Scientist: Our target is Flowering-promoting factor 1, from rosids: MSGVWTFKNGVMRLVENPQGETSSRKKALVHLPSGEVVSSYSMLEEILTGLGWERYYGRDPDLFQFHKRSSIDLISLPGDFSKFNSVHMYDIVIKNPNIFHVRDT

The starting design is this nanobody: QVQLQESGGGLVQAGGSLRLSCAVSGIIASTYIMYWYRQAPGKQRELVAIILRDGETIYADSAKGRFTISRDNTKNTVYLQMDNLKPEDTAVYYCNAYRDRENYWGQGTQVTVSS

Predicted starting complex, target first:
């Protein structure tokens, strides 16, 4: 048996390496001012918009992207929230200093 | 004075390997989250790899299976081993150290992969 089904947030997902503490840790993005976990793109959009980010509609319509007038950086996320992972979370942290935190779940 | 100095870039053939180094001074790298980013001409800066304070590593999809981030605490240096390089890996590679309100960037090192 190479994988284990897990239940999280009402969703069953196959975890192929459940024993790997260094390779399979699930992460959550926390909004420090509110103390809340970012649980949807709707919530994330509200937070980022309040920080001065605006939706960016680039060449790839399958992306969920933001830009900011004060920065040349772009936040580029997968259109499907189920693909939002730790890489995207840490990218958001560095682009919004002292606003977000990534923690293990 | 905090400095992050990247080195090890250069010109390499497709399929080749390079090892980038980020020499850190003025801070202790193992107490920061250390990142590698890259930026190709005309594109936004893209996250490549992360090494957390506890040593956990995280990779962007473009880097998985080909790149390895590591840290040598005795040399206060972070590495990016890049194997099976492709022309699309051509970019300036940047090291970053992040902790709380501290956000330090290096100046970057050029990697050029020829076909």
């Amino acid at each position: 048996m190479s994988g284990v089904w897990t239940f999280k947030n009402g969703v069953m997902r196959l975890v192929e390496n459940p024993q790997g503490e260094t390779s399979s840790r699930k992460k959550a993005l926390v909004h420090l001012p509110s103390g809340e976990v970012v649980s949807s793109y709707s919530m994330l959009e509200e937070i980022l918009t309040g920080l001065g980010w605006e939706r960016y509609y680039g060449r790839d319509p399958d992306l969920f992207q933001f830009h900011k007038r004060s920065s040349i950086d772009l936040i580029s996320l997968p259109g499907d929230f189920s693909k939002f992972n730790s890489v995207h979370m840490y990218d958001i942290v560095i682009k919004n200093p002292n606003i977000f935190h990534v923690r293990d779940t | 004075q905090v400095q992050l100095q990247e080195s090890g870039g250069g010109l390499v053939q497709a399929g080749g390997s390079l090892r980038l180094s980020c020499a850190v001074s003025g801070i202790i790298a193992s107490t920061y989250i250390m990142y590698w980013y890259r930026q190709a001409p005309g594109k936004q800066r893209e996250l490549v790899a992360i090494i957390l304070r506890d040593g956990e590593t995280i990779y962007a999809d473009s880097a998985k299976g080909r790149f390895t981030i590591s840290r040598d605490n005795t040399k206060n240096t972070v590495y990016l081993q890049m194997d099976n390089l492709k022309p699309e890996d051509t970019a300036v590679y940047y090291c970053n150290a992040y902790r709380d309100r501290e956000n330090y960037w290096g100046q970057g090192t050029q990697v050029t992969v020829s076909s």

How does it sit?

Colleague: It lies against a helix of the target. Numbering each chain sequentially, the binder's I33, Y35, I50, L52 and I58 gather around target Y90, while its Y35, Y37, N96, Y98 and W105 pack on target I94. Binder Y37 hydrogen-bonds to target D91, and binder E56 forms salt bridges with target R25 and K27. All structures and outcomes here come from computer prediction, and real binding may differ.

Scientist: What happens with I33->N and Y98->D in the binder?

Colleague: Predicted affinity increases, and this mutant becomes the working design. In CDR1, I33 packs on target Y90, which asparagine only brushes. In CDR3, Y98 reaches target V93, I94, P97 and N98, while aspartate keeps just I94. Elsewhere, the backbone of binder R45 gains a hydrogen bond to target K95. Reduced packing doesn't readily explain the gain, and neither mutation can be credited alone.

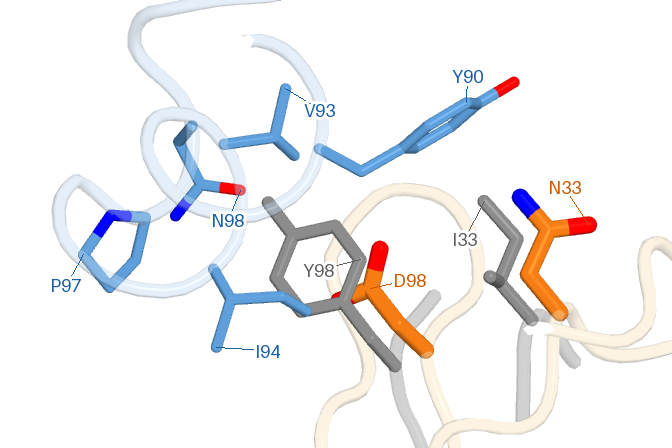
I33->N and Y98->D near target Y90, I94 and N98, with old side chains gray, new ones orange and target residues blue. Only one of the repeated predictions is pictured each time, with dashes for its possible hydrogen bonds; some don't hold up in repeat predictions, and the text doesn't count them.

Scientist: And I58->W with Y59->F, in CDR2?

Colleague: Predicted affinity decreases sharply, and no reliable pose emerges. In the working design, I58 packs on target Y90 and Y59 grazes target V87. Tryptophan may be too bulky there, though the mutations aren't separated.

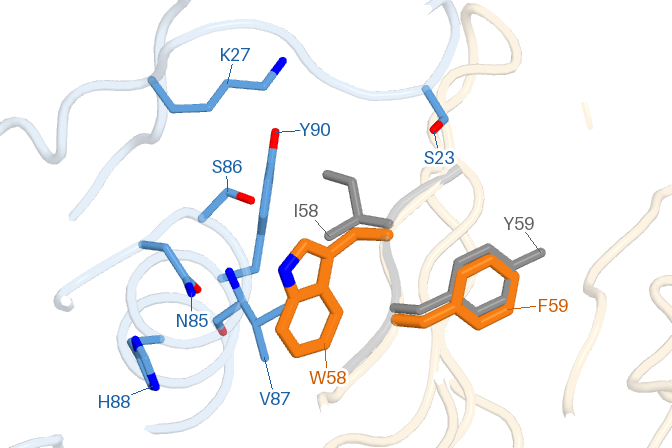
I58->W and Y59->F laid onto the earlier pose, near target S86, V87 and Y90.

Scientist: What about Y59->L with D98->A?

Colleague: There is a large decrease in predicted affinity. Leucine grazes target V87 as tyrosine does, but alanine gives up most of the packing on target I94. The binder shifts, losing hydrogen bonds to target S76 and K95, so the damage may extend beyond the mutated positions.

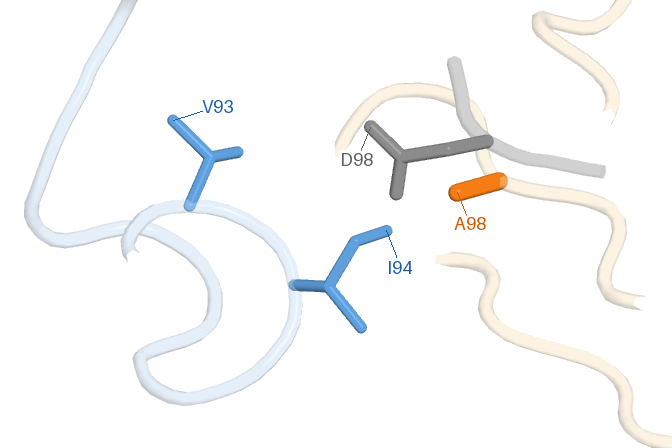
D98->A beside target V93 and I94.

Scientist: How do R101->G and E102->V fare in CDR3?

Colleague: Predicted affinity increases, making this the working design. R101 only skims target N98, and glycine skims P97 and N98. Neither residue at 102 holds a steady contact. The contacts offer little explanation, but glycine might let the loop bend more comfortably.

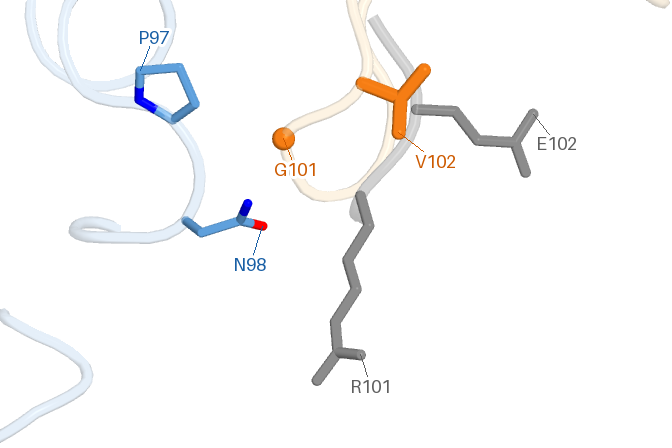
R101->G and E102->V, with target P97 and N98.

Scientist: What does R53->S do?

Colleague: Predicted affinity is essentially unchanged, so R53 stays. Neither side chain at this CDR2 position steadily touches the target, which probably explains the tolerance.

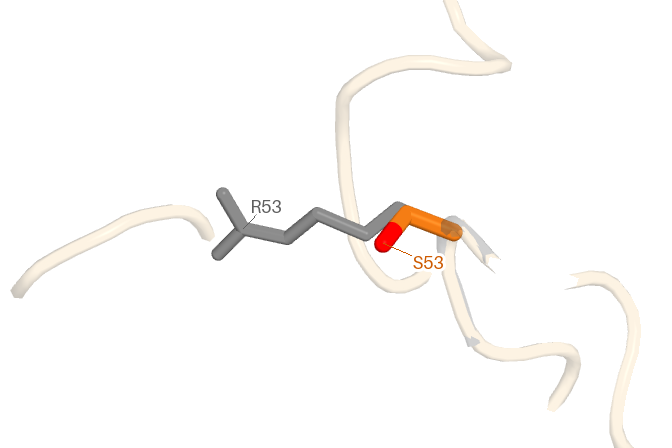
R53->S, with no target residue close enough to draw.

Scientist: And N33->R?

Colleague: It decreases predicted affinity. Arginine packs on target Y90 more than asparagine does, but binder R45 loses a salt bridge with target D73, and binder L47 loses its packing on target D91. A long side chain here may disturb how the framework sits.

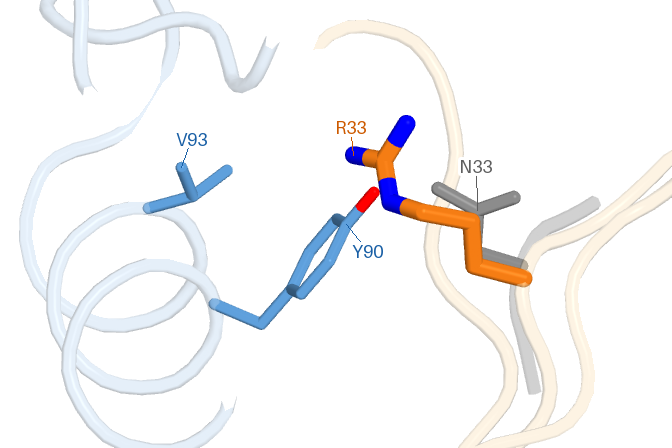
N33->R beside target Y90 and V93.

Scientist: Suppose we combine Y35->W and D100->Q?

Colleague: Predicted affinity decreases steeply, leaving the pose uncertain. Y35 in CDR1 packs on both target Y90 and I94, whereas D100 in CDR3 merely brushes target N98. Crowding by tryptophan is plausible, but glutamine could contribute.

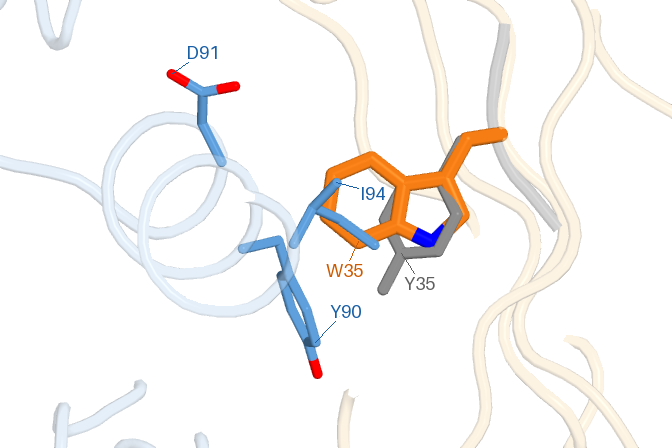
Y35->W laid onto the earlier pose, near target Y90, D91 and I94.

Scientist: What comes of I50->Q with G101->H?

Colleague: A large decrease in predicted affinity. The binder adopts a different pose. Position 50 trades packing on target Y90 for a hydrogen bond to target D104, and 101 moves from target P97 and N98 to V37 and S39. A polar glutamine may suit the aromatic Y90 poorly, although histidine could also drive the move.

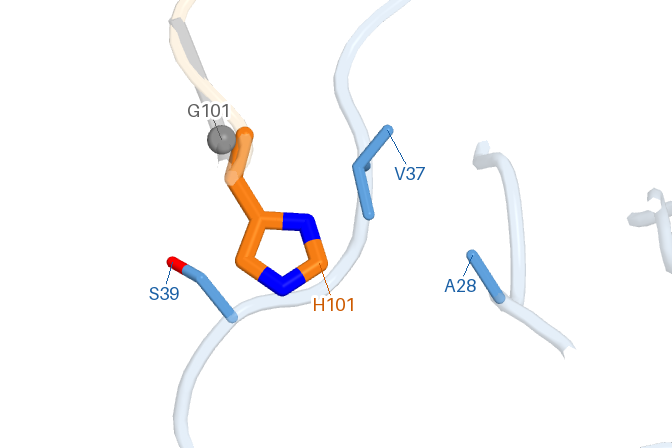
G101->H near target V37 and S39, with the old binder laid onto the new pose.

Scientist: How about L52->I and N96->G?

Colleague: Predicted affinity decreases greatly. Isoleucine still packs on target Y90, while glycine loses asparagine's faint contact with target I94. Binder Q44 also loses its hydrogen bond to target S76. These modest changes don't fully explain the drop.

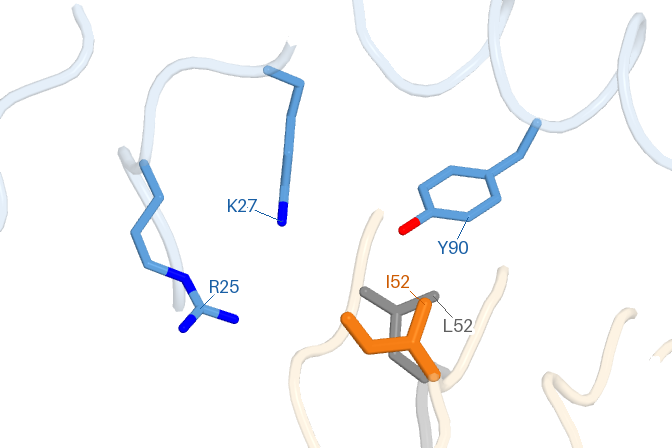
L52->I among target R25, K27 and Y90.

Scientist: And L52->I paired with Y59->F?

Colleague: Again, predicted affinity decreases sharply. Positions 52 and 59 keep their contacts with target Y90 and V87, but the pose shifts. The shared isoleucine, which branches closer to the backbone than leucine, is a suspect, though it is never tested alone.

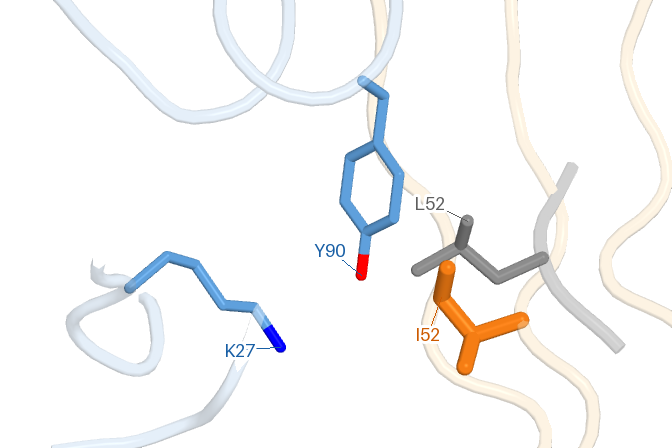
L52->I beside target K27 and Y90.

Scientist: What about L52->P with I58->Y?

Colleague: The decrease in predicted affinity is large, with no dependable pose. Both original residues pack on target Y90. Proline could distort CDR2, and tyrosine could crowd the site.

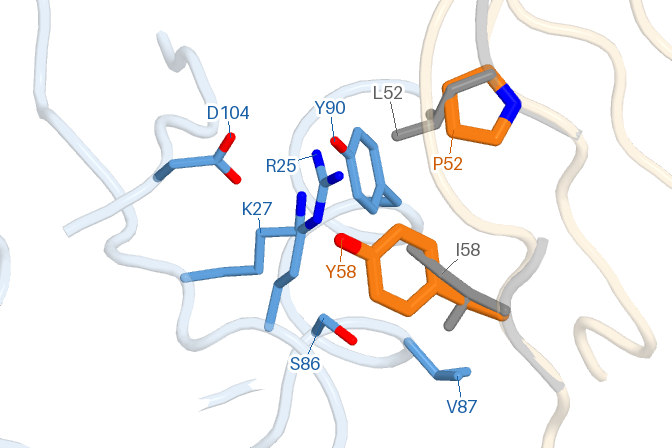
L52->P and I58->Y laid onto the earlier pose, near target K27, V87 and Y90.

Scientist: What if G101->R restores the arginine?

Colleague: Predicted affinity decreases. Arginine packs on target N98, which glycine only skims, but binder Q44 loses its hydrogen bond to target S76. Since V102 remains, this suggests that glycine contributes to the earlier gain.

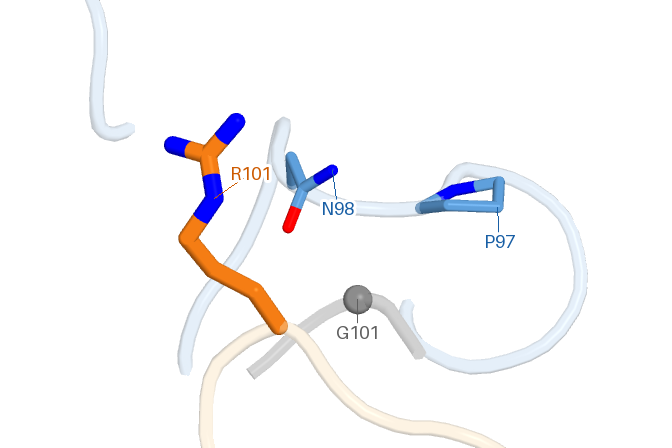
G101->R beside target P97 and N98.

Scientist: And G101->R together with D54->Y?

Colleague: Predicted affinity decreases heavily, and the binder has no convincing placement. D54 in CDR2 lies at the edge of target R25. The result is worse than with arginine alone, so losing a negative charge there, or adding a ring, probably costs something too.

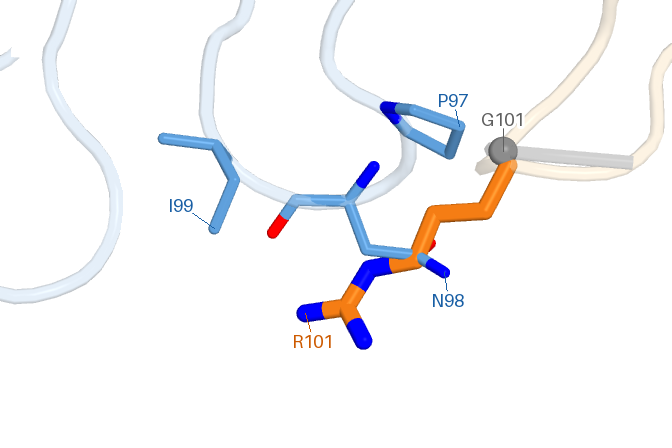
G101->R laid onto the earlier pose, near target P97, N98 and I99.

Scientist: How does Y35->S fare?

Colleague: This mutant shows a decrease in predicted affinity. Serine loses target Y90 and hardly reaches I94. New contacts elsewhere, including a hydrogen bond from binder N103 to the backbone of target I94, apparently can't replace a ring spanning both residues.

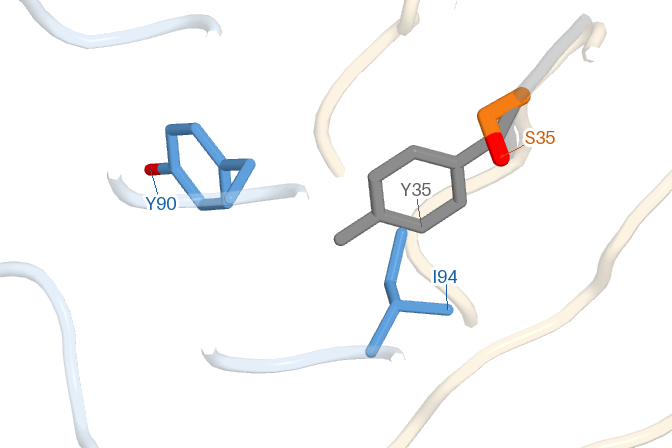
Y35->S beside target Y90 and I94.

Scientist: What does L52->F do?

Colleague: Predicted affinity decreases drastically, and no trustworthy pose remains. Leucine packs on target Y90, and phenylalanine is also hydrophobic, so shape seems to matter here. That would fit the isoleucine and proline mutants as well.

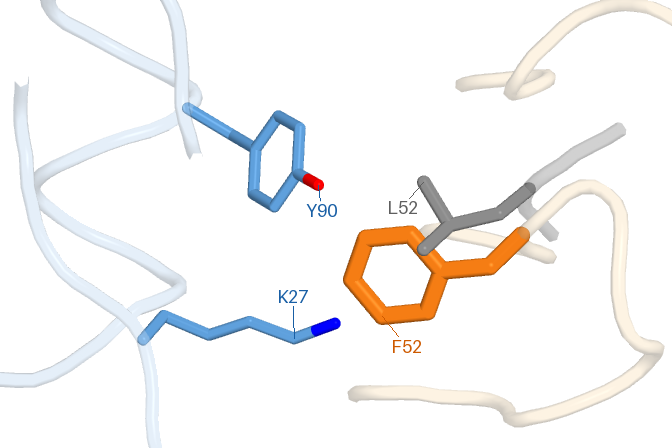
L52->F beside target K27 and Y90.

Scientist: And N96->L with D100->L?

Colleague: Predicted affinity holds about level, so neither is kept. L96 packs on target I94 more than asparagine does, and L100 still only brushes target N98. Binder Y37 loses its packing on target D91, which may offset any benefit.

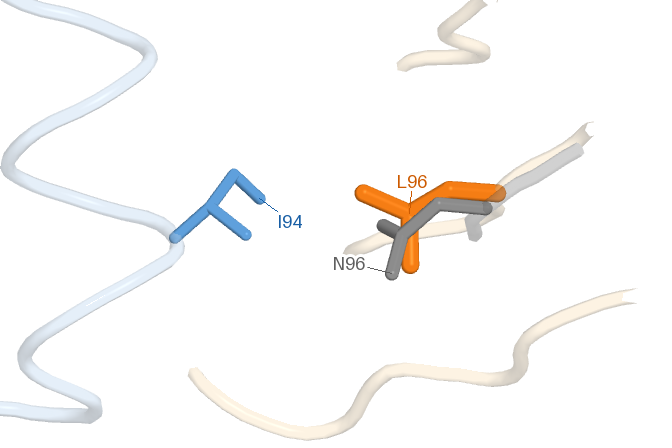
N96->L beside target I94.

Scientist: What about N103->Q in CDR3?

Colleague: Predicted affinity increases, and the mutation joins the working design. Asparagine scarcely reaches target I94, while glutamine packs on it and hydrogen-bonds to its backbone. The extra methylene probably supplies the reach. Binder W105 also gains packing on I94, and binder I58 on target S86.

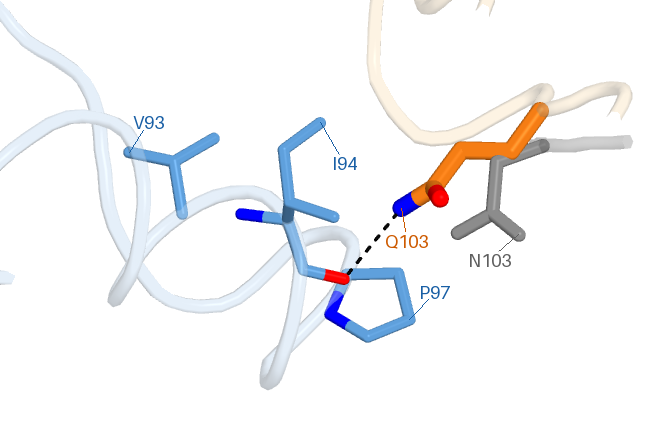
N103->Q near target V93, I94 and P97.

Scientist: What happens with G55->F?

Colleague: There is no appreciable change in predicted affinity, and glycine stays. Neither residue at this CDR2 position makes steady contact with the target, so the ring apparently adds nothing.

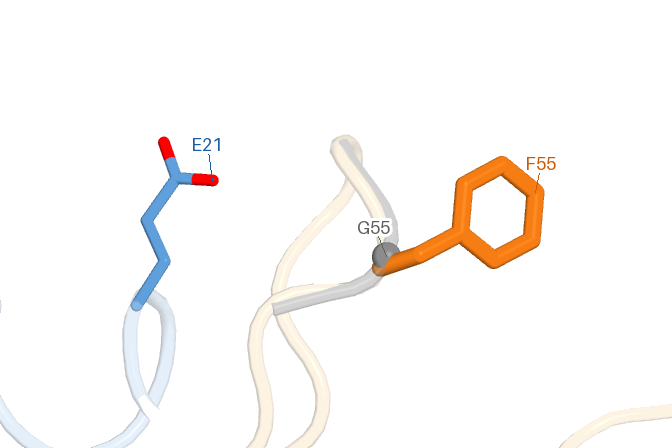
G55->F, with target E21.

Scientist: And I50->M with E56->Y?

Colleague: Predicted affinity decreases substantially. Methionine keeps target Y90 and adds V87. Tyrosine still packs on target R25, but forfeits the salt bridges with R25 and K27. That loss may outweigh relieving the like-charge contact with target D104, though methionine's share is unknown.

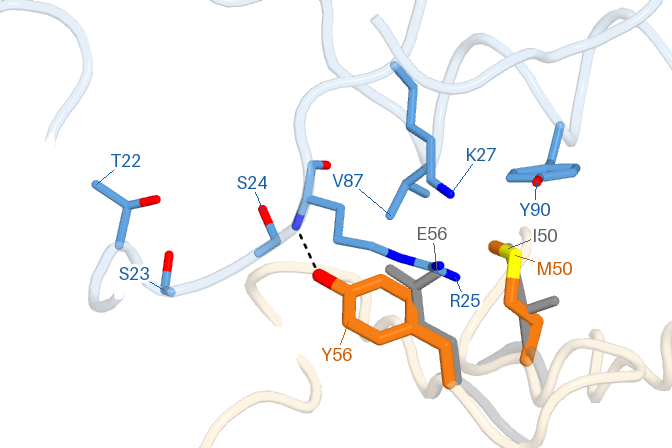
I50->M and E56->Y near target R25, K27, V87 and Y90.

Scientist: Which design comes out best overall?

Colleague: The one carrying I33->N, Y98->D, R101->G, E102->V and N103->Q. Its predicted affinity is far above the starting design's, and its interface is modelled with confidence: QVQLQESGGGLVQAGGSLRLSCAVSGIIASTYNMYWYRQAPGKQRELVAIILRDGETIYADSAKGRFTISRDNTKNTVYLQMDNLKPEDTAVYYCNADRDGVQYWGQGTQVTVSS

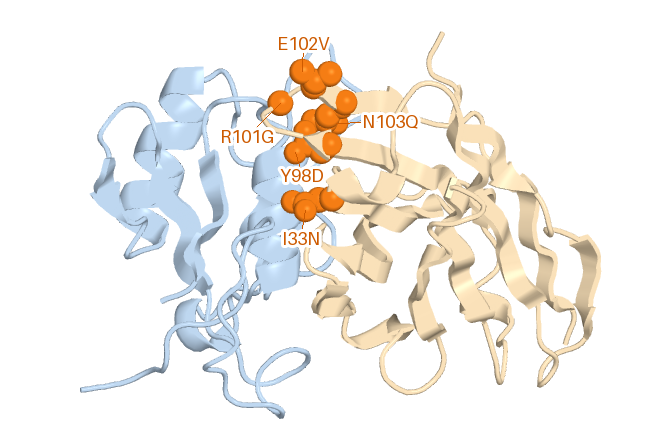
The whole final complex, with the target pale blue, the binder pale orange and side chains that differ from the start as orange spheres.

Scientist: So what does this target want from a binder?

Colleague: The predictions favor a close fit around target Y90 and I94. On the binder, that means tyrosine at 35 spanning both, and aliphatic I50, L52 and I58 against Y90. Around I94, they favor Q103, long enough to bond to the backbone, alongside D98 and W105. In the framework, Y37 and Q44 supply hydrogen bonds to target D91 and S76, and L47 packs on the helix. Acidic D54 and E56 complement the target's basic patch at R25 and K27, although their evidence comes from paired mutations.

The predictions also favor asparagine over arginine at binder position 33, and glycine over arginine at 101. They argue against shrinking Y35 to serine or replacing L52 and, less directly, against large rings at 35 or 58. Positions 53 and 55 tolerate the changes tried without benefit, and added packing alone doesn't reliably increase predicted affinity.